Scientist: The surface our nanobody covers is a helical face and its neighbouring loops, rich in arginine and with an exposed tryptophan, on a winged helix-turn-helix domain-containing protein from Streptomyces.

The target sequence is: MAETPQKAFRPQILVALYQLGGAASKQATIRRIAELYGAKLSEEDWRPCMTRPEPRWQNLVAWERNDLVRDGLLERGSPRDTWTLTEAGEAEARRT

The starting nanobody is: QVQLQESGGGLVQAGGSLRLSCAASGRTLSVINYAWFRQTPGKEREFVAAIEWSLGITLYADSVKGRLTISRGNAKNTVSLQMNVLKPDDTAVYYCAASEVYSIDDYDYWGQGTQVTVSS

The predicted pose of the binder on its target:
């Protein structure tokens, strides 16, 4: 099966954060995504990154966060490892 | 500690091209992403582009999409910025930055900058 494109994780991040109360660490968010959607991940998604032990899909999730911040759906950084929905992000998560 | 050194800046005519390079040394294994920023006098630094080091995934400011390309350089631990179809508005000091986190808003290390000047 083909690997999951980065953009496909966008709604999954929003839903996961919403279910976690609107804010969570990167690791907690990734864990929740795996609980909700992990059955859909392919072998290619689970291949490790070249320079780090994390699975490829988790790297893509962490990177997609930047697009969500740029689009105003997540708050711009701080604390350093916390991902936080904005009001707009929360509204979008409810529609998902 | 990570040290960053930019090179490749200079004077170029509008419509021309330049290739910037950033050499990283020191504790580079801890770096998650590299980025280019630019700054004109009296203004805040502006994000240009970032590259996630492990997979090569990129992200660009809207103002530079399609004209500027960030990539891994040919030499070990180098980052390139290919700048095409340059405009006078691209005139700035360009800074290389490196971060130990995924966020493109939080950079731990900065170079000294290289001047790019685009003439009409």
């Amino acid at each position: 099966m083909a690997e999951t494109p980065q953009k496909a994780f966008r709604p999954q991040i929003l839903v996961a954060l919403y279910q976690l109360g609107g804010a969570a660490s990167k690791q907690a968010t990734i864990r929740r995504i795996a609980e909700l959607y992990g059955a859909k991940l392919s072998e290619e998604d689970w291949r490790p990154c070249m320079t780090r032990p994390e699975p490829r899909w988790q790297n893509l999730v962490a990177w997609e966060r930047n697009d969500l911040v740029r689009d105003g759906l997540l708050e711009r950084g701080s604390p350093r490892d916390t991902w936080t929905l904005t009001e707009a992000g929360e509204a979008e998560a409810r529609r998902t | 500690q990570v040290q960053l050194q930019e090179s490749g800046g200079g004077l170029v005519q509008a419509g021309g091209s330049l290739r910037l390079s950033c050499a990283a040394s020191g504790r580079t294994l801890s770096v998650i992403n590299y980025a280019w920023f630019r700054q004109t006098p009296g203004k805040e630094r502006e994000f240009v582009a970032a590259i996630e080091w492990s997979l090569g995934i990129t992200l660009y400011a809207d103002s530079v999409k399609g004209r500027l390309t960030i990539s891994r350089g040919n030499a070990k631990n180098t980052v390139s910025l290919q700048m095409n179809v340059l405009k006078p508005d691209d005139t700035a000091v360009y800074y290389c930055a490196a971060s130990e986190v995924y966020s493109i808003d939080d950079y731990d290390y900065w170079g000294q900058g290289t001047q790019v000047t685009v003439s009409s």

Colleague: Structures and the effects of substitutions are all computed predictions here, not measurements. Numbering runs sequentially along each chain, without an antibody scheme. Each round is compared with the best so far, the working design.

Scientist: What happens with histidine in place of the nanobody's Asn33, a CDR1 residue resting against the target's Trp63?

Colleague: That is expected to be a weaker binder. Histidine still meets Trp63. Elsewhere, the binder's Tyr102 gains a hydrogen bond to target Glu54, while its Leu59 loses touch with target Asn66. That trade doesn't clearly explain the decline.

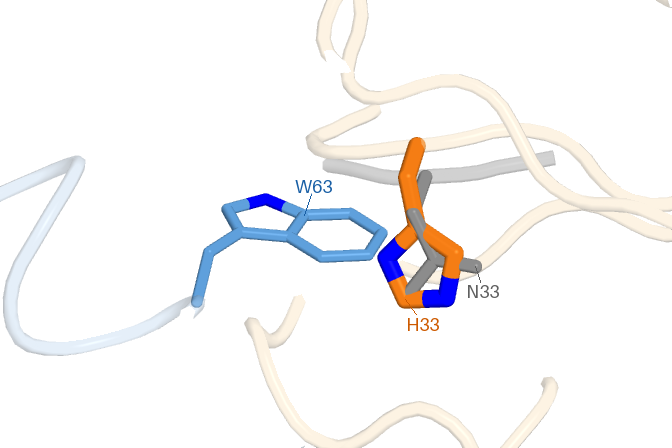
Histidine in place of Asn33 beside Trp63, with the old side chain gray, the new one orange and target residues blue. The close-ups each come from a single predicted structure, whose polar contacts are dashed; the text counts only contacts that most of the models share.

Scientist: In CDR2, Leu55 lies against the target's Arg56, Asn59 and Leu60. What about asparagine there?

Colleague: We expect a much weaker binder, with no reliable bound arrangement. Losing nonpolar contact may be costly, at least with the rest of the sequence unchanged.

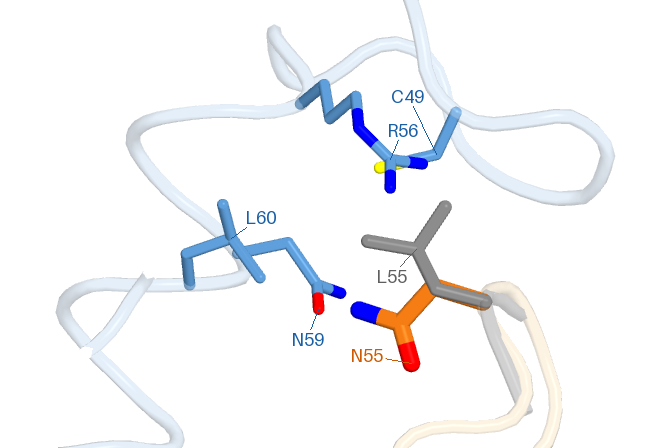
Asparagine in place of Leu55, overlaid on the earlier pose near target Arg56, Asn59 and Leu60.

Scientist: Take serine in place of Thr58, leucine in place of Tyr102 and tyrosine in place of Asp108. Thr58 grazes target Trp63, and Asp108 forms a salt bridge with Arg80. Tyr102, in CDR3, contacts target Lys26 and Ala62 and hydrogen-bonds to Arg52, Asn59 and, through the backbone, Asn66.

Colleague: Together they are expected to make a far weaker binder. The model cannot place it confidently. Losing the tyrosine's bonds or the aspartate's charge could matter, but the effects can't be separated.

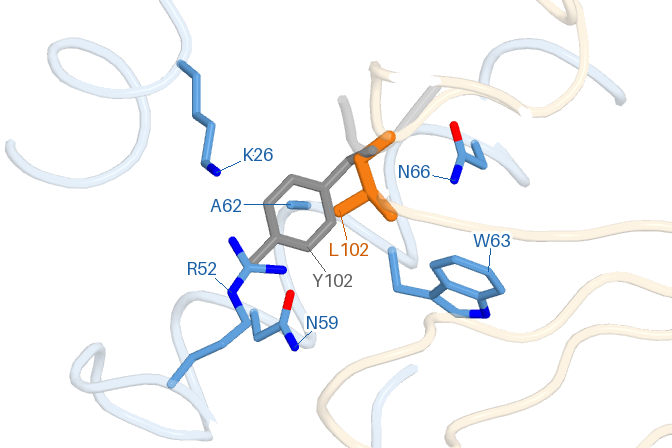
Leucine in place of Tyr102, with target Lys26, Arg52, Asn59, Ala62 and Asn66.

Scientist: And glycine in place of Ser54? That CDR2 serine only brushes Asn59 and the target loop from Cys49 to Arg52.

Colleague: A much weaker binder is predicted, and its position is uncertain. Such light contacts hardly explain that. Perhaps serine helps shape CDR2, which glycine would make more flexible.

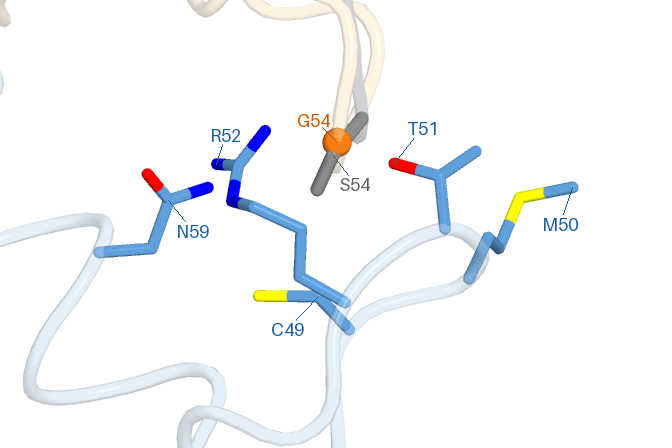
Glycine in place of Ser54, beside target residues Cys49 to Arg52 and Asn59.

Scientist: Suppose we combine histidine in place of Asn33, asparagine in place of Leu55 and aspartate in place of Ser103. The original residues touch Trp63, touch the patch around Leu60, and hydrogen-bond to Arg65, respectively, on the target.

Colleague: This is expected to be a stronger binder, and it becomes the working design with all three substitutions. His33 stays against Trp63, Asn55 hydrogen-bonds to target Asn59, and Asp103 forms a salt bridge with Arg65. Tyr102 also gains a bond to target Glu54. The new charge pair is a plausible reason, since the other two substitutions each fare poorly alone. But aspartate isn't tested by itself, and the three may depend on one another.

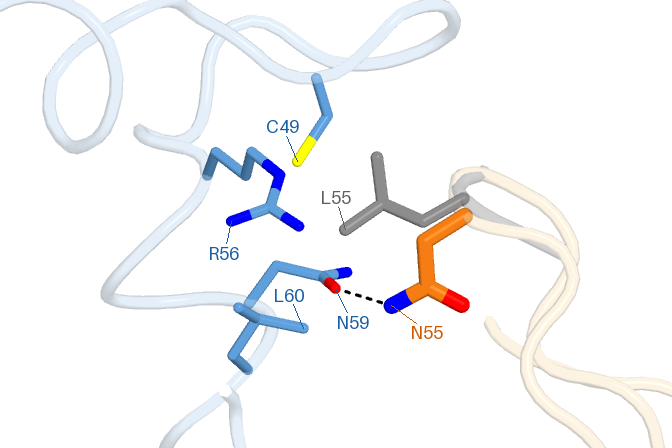
Asparagine in place of Leu55, with target Cys49, Arg56, Asn59 and Leu60.

Scientist: From there, what about serine in place of His33, methionine in place of Ile51 and threonine in place of Val101? His33 rests on target Trp63, Ile51 scarcely reaches it, and Val101 leans on Arg80.

Colleague: The expectation is a far weaker binder, without a dependable pose. Serine may cover less of the tryptophan, and threonine adds polarity to a packing contact, but no single substitution can be blamed.

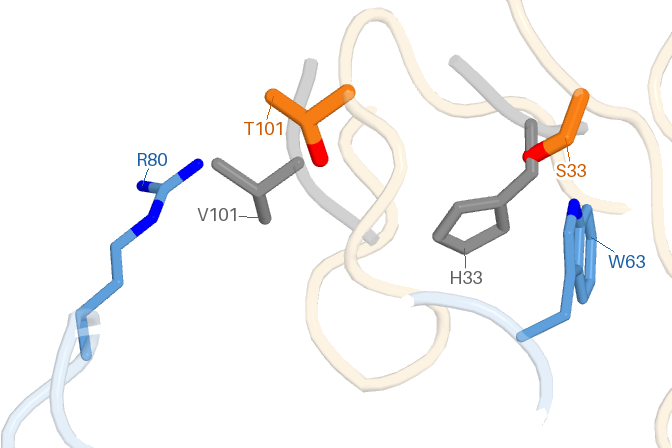
Serine in place of His33 and threonine in place of Val101, with target Trp63 and Arg80.

Scientist: How does leucine in place of Tyr102 fare alone? The tyrosine now lies against target Ala62 and Trp63 and hydrogen-bonds to Arg52, Glu54 and Asn59, with a backbone bond to Asn66.

Colleague: It is expected to be a much weaker binder. No convincing complex emerges. Leucine has neither the broad ring nor the hydroxyl, so it probably cannot serve this partly polar, partly nonpolar site.

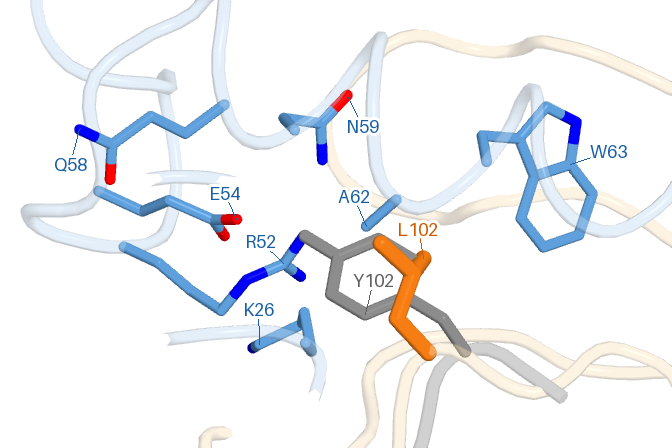
Leucine in place of Tyr102, overlaid on the earlier pose near target Arg52, Glu54, Asn59, Ala62 and Trp63.

Scientist: The binder's Leu59, in CDR2, sits against target Trp63 and Arg70. What does tyrosine do there?

Colleague: It gives what is expected to be a far weaker binder, with no trustworthy placement. An aromatic ring can pair well with tryptophan or arginine, but this space may be too tight for one.

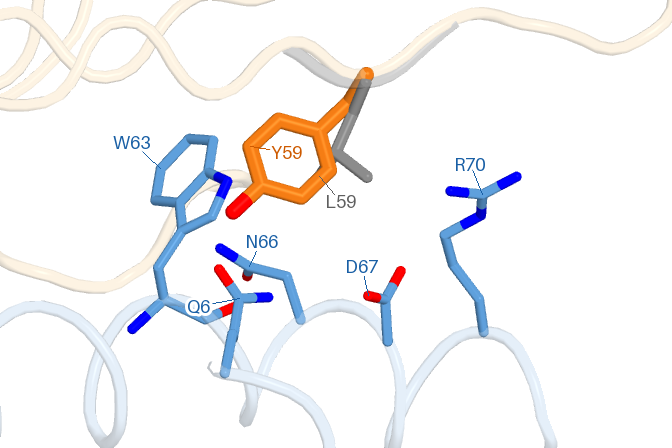
Tyrosine in place of Leu59, overlaid on the earlier pose near target Trp63, Asn66 and Arg70.

Scientist: Consider aspartate in place of each of Ile32, Ala50 and Asn55. On the target, Ile32 touches Arg52, Ala50 just reaches Trp63, and Asn55 hydrogen-bonds to Asn59.

Colleague: That variant is expected to be a much weaker binder, and its docking is unresolved. Even on an arginine-rich surface, carboxylates may be costly to bury or may repel each other. Which one matters most is unclear.

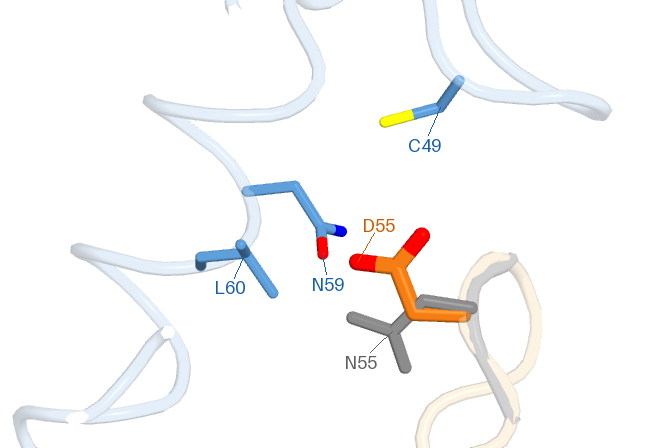
Aspartate in place of Asn55, overlaid on the earlier pose near target Cys49, Asn59 and Leu60.

Scientist: What about tryptophan in place of Ile104? This CDR3 residue nestles against target Asn66 and makes a backbone hydrogen bond to it.

Colleague: The prediction is a far weaker binder with no settled pose. The bulky ring might push the loop away and disrupt that backbone bond.

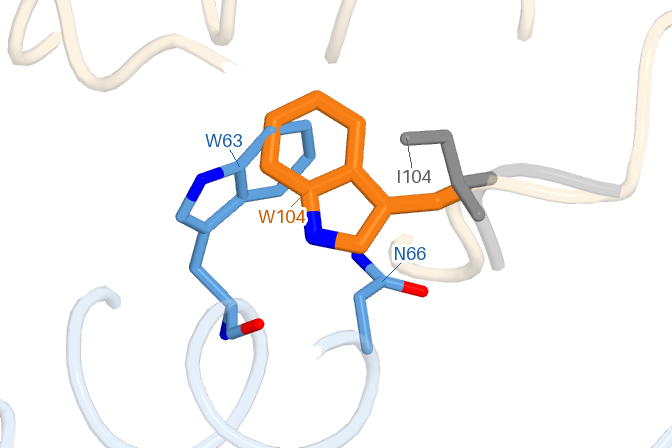
Tryptophan in place of Ile104, overlaid on the earlier pose near target Trp63 and Asn66.

Scientist: Take aspartate in place of Asn55, threonine in place of Ile57 and serine in place of Asp103. The current residues bond to target Asn59, pack against Trp63 and pair with Arg65, respectively.

Colleague: We expect a much weaker binder, which the model can't position reliably. Serine gives up the charge pair, consistent with Asp103 being useful, though either CDR2 substitution could also be responsible.

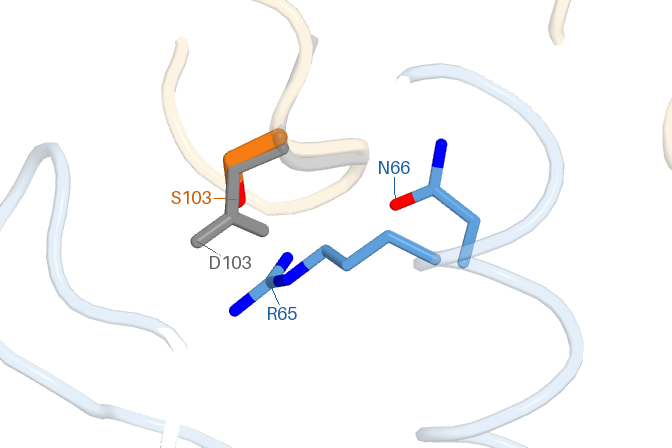
Serine in place of Asp103, overlaid on the earlier pose near target Arg65 and Asn66.

Scientist: In the working design, Ser54 hydrogen-bonds to target Arg52 and Asn59. How about asparagine in its place?

Colleague: A far weaker binder is expected, with its binding mode in doubt. Asparagine can hydrogen-bond too, but it is larger. Taken with glycine, this suggests the position needs serine's small size and hydroxyl together.

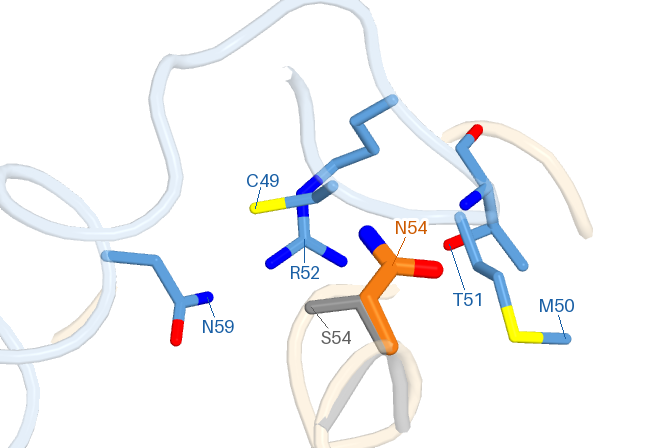
Asparagine in place of Ser54, overlaid on the earlier pose near target Thr51, Arg52 and Asn59.

Scientist: And lysine in place of Val101, the CDR3 residue against target Arg80?

Colleague: That is expected to be a much weaker binder, and no clear pose results. A positive side chain would probably repel Arg80, where valine offers compact, neutral contact.

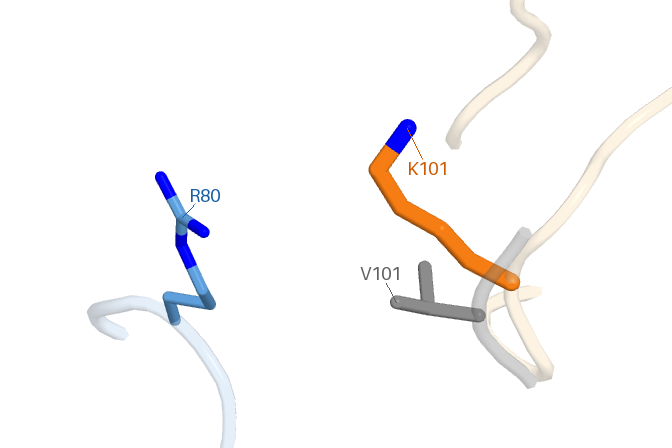
Lysine in place of Val101, beside target Arg80.

Scientist: Ile57, in CDR2, rests on target Trp63. What happens with leucine there?

Colleague: It is expected to be a much stronger binder, so Leu57 joins the working design. Leucine touches both Trp63 and Leu60, recovering a contact that isoleucine makes in the starting design. The binder's framework Asp62 also gains a salt bridge with target Arg70. Leucine branches farther from the backbone than isoleucine or threonine, which may fit this hydrophobic patch better and let the nanobody settle closer.

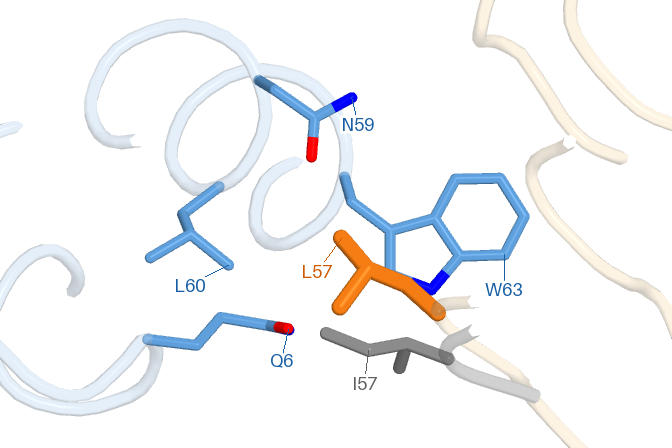
Leucine in place of Ile57, with target Asn59, Leu60 and Trp63.

Scientist: Now take isoleucine in place of Thr58, phenylalanine in place of Tyr102 and asparagine in place of Asp105. Thr58 has a backbone hydrogen bond to target Trp63, Tyr102 keeps its network around Arg52, Glu54 and Asn59, and Asp105 pairs with Arg76.

Colleague: A far weaker binder is the expected result, with no credible complex. The tyrosine's hydroxyl and the aspartate's charge disappear together. Either could matter, as could the change at Thr58.

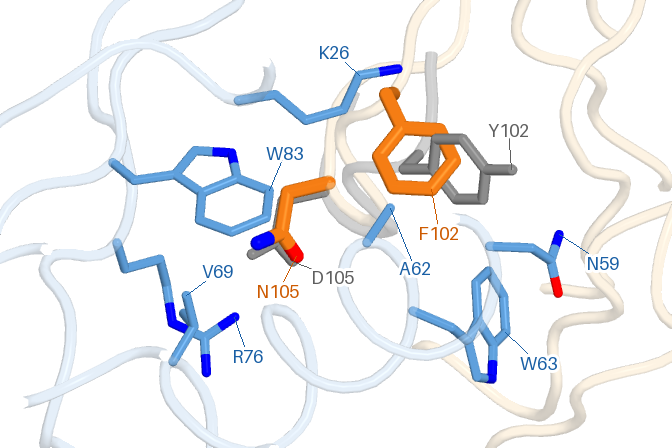
Phenylalanine in place of Tyr102 and asparagine in place of Asp105, overlaid on the earlier pose near target Asn59, Trp63 and Arg76.

Scientist: What about arginine in place of Ile104, which now touches target Trp63 as well as Asn66 and keeps its backbone bond?

Colleague: We expect a much weaker binder, with no secure placement. Tryptophan fares similarly, so limited room may be the shared problem. Positive charge on this basic face could add to it.

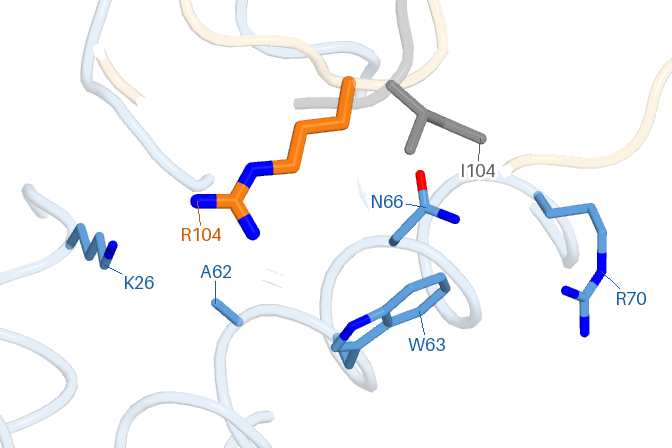
Arginine in place of Ile104, with target Lys26, Trp63, Asn66 and Arg70.

Scientist: And asparagine in place of Asp108, the CDR3 residue that forms a salt bridge with target Arg80?

Colleague: This is expected to be a far weaker binder, again without a reliable pose. Asparagine keeps nearly the same shape, so the lost charge is the likely cause, even with the binder's Asp106 available to Arg80.

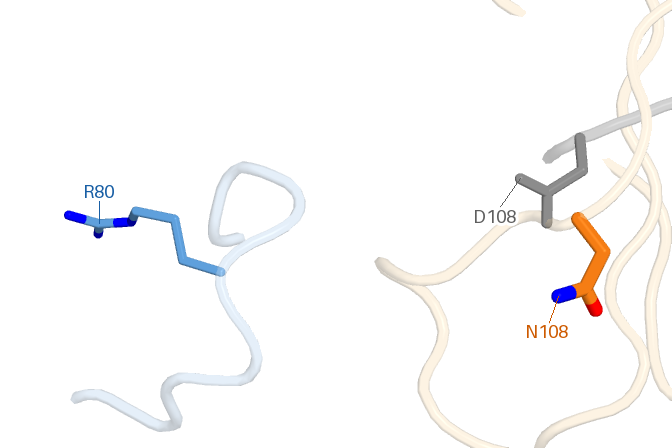
Asparagine in place of Asp108, beside target Arg80.

Scientist: Which design comes out best overall?

Colleague: The one carrying His33, Asn55, Leu57 and Asp103. It has a confidently modelled interface and is expected to be a much stronger binder than the starting nanobody.

Its sequence is: QVQLQESGGGLVQAGGSLRLSCAASGRTLSVIHYAWFRQTPGKEREFVAAIEWSNGLTLYADSVKGRLTISRGNAKNTVSLQMNVLKPDDTAVYYCAASEVYDIDDYDYWGQGTQVTVSS

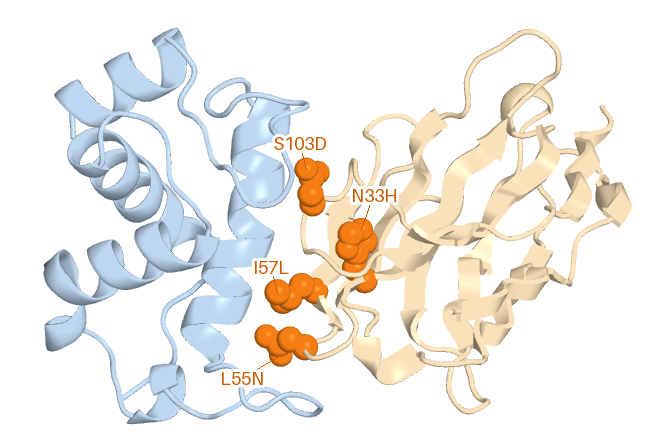
The whole final complex, with the target pale blue, the binder pale orange and side chains that differ from the start as orange spheres.

Scientist: So what does this target want from a binder?

Colleague: The predictions favor close packing around the target's Trp63, supplied by the binder's His33, Ala50, Leu57, Leu59 and Ile104. Leucine suits position 57, where it also reaches target Leu60. Tyr102 appears central, combining a ring for packing with hydrogen bonds to target Arg52, Glu54 and Asn59. In CDR2, small, polar Ser54 bonds to target Thr51 in the best design, and Asn55 bonds to Asn59. His33 and Asn55 are favored only when introduced together with Asp103.

Around that core, the predictions favor acidic side chains that meet particular target arginines: Glu52 with Arg52, Asp62 with Arg70, Asp103 with Arg65, Asp105 with Arg76, and Asp106 and Asp108 with Arg80. Of these, only Asp108 is tested alone.

They disfavor bulky rings at binder positions 59 and 104, positive charge at 101 and 104, replacing Ser54 or Tyr102, and neutralizing Asp108. Adding several aspartates at once near the core also fares poorly, so negative charge seems useful only where it fits a partner.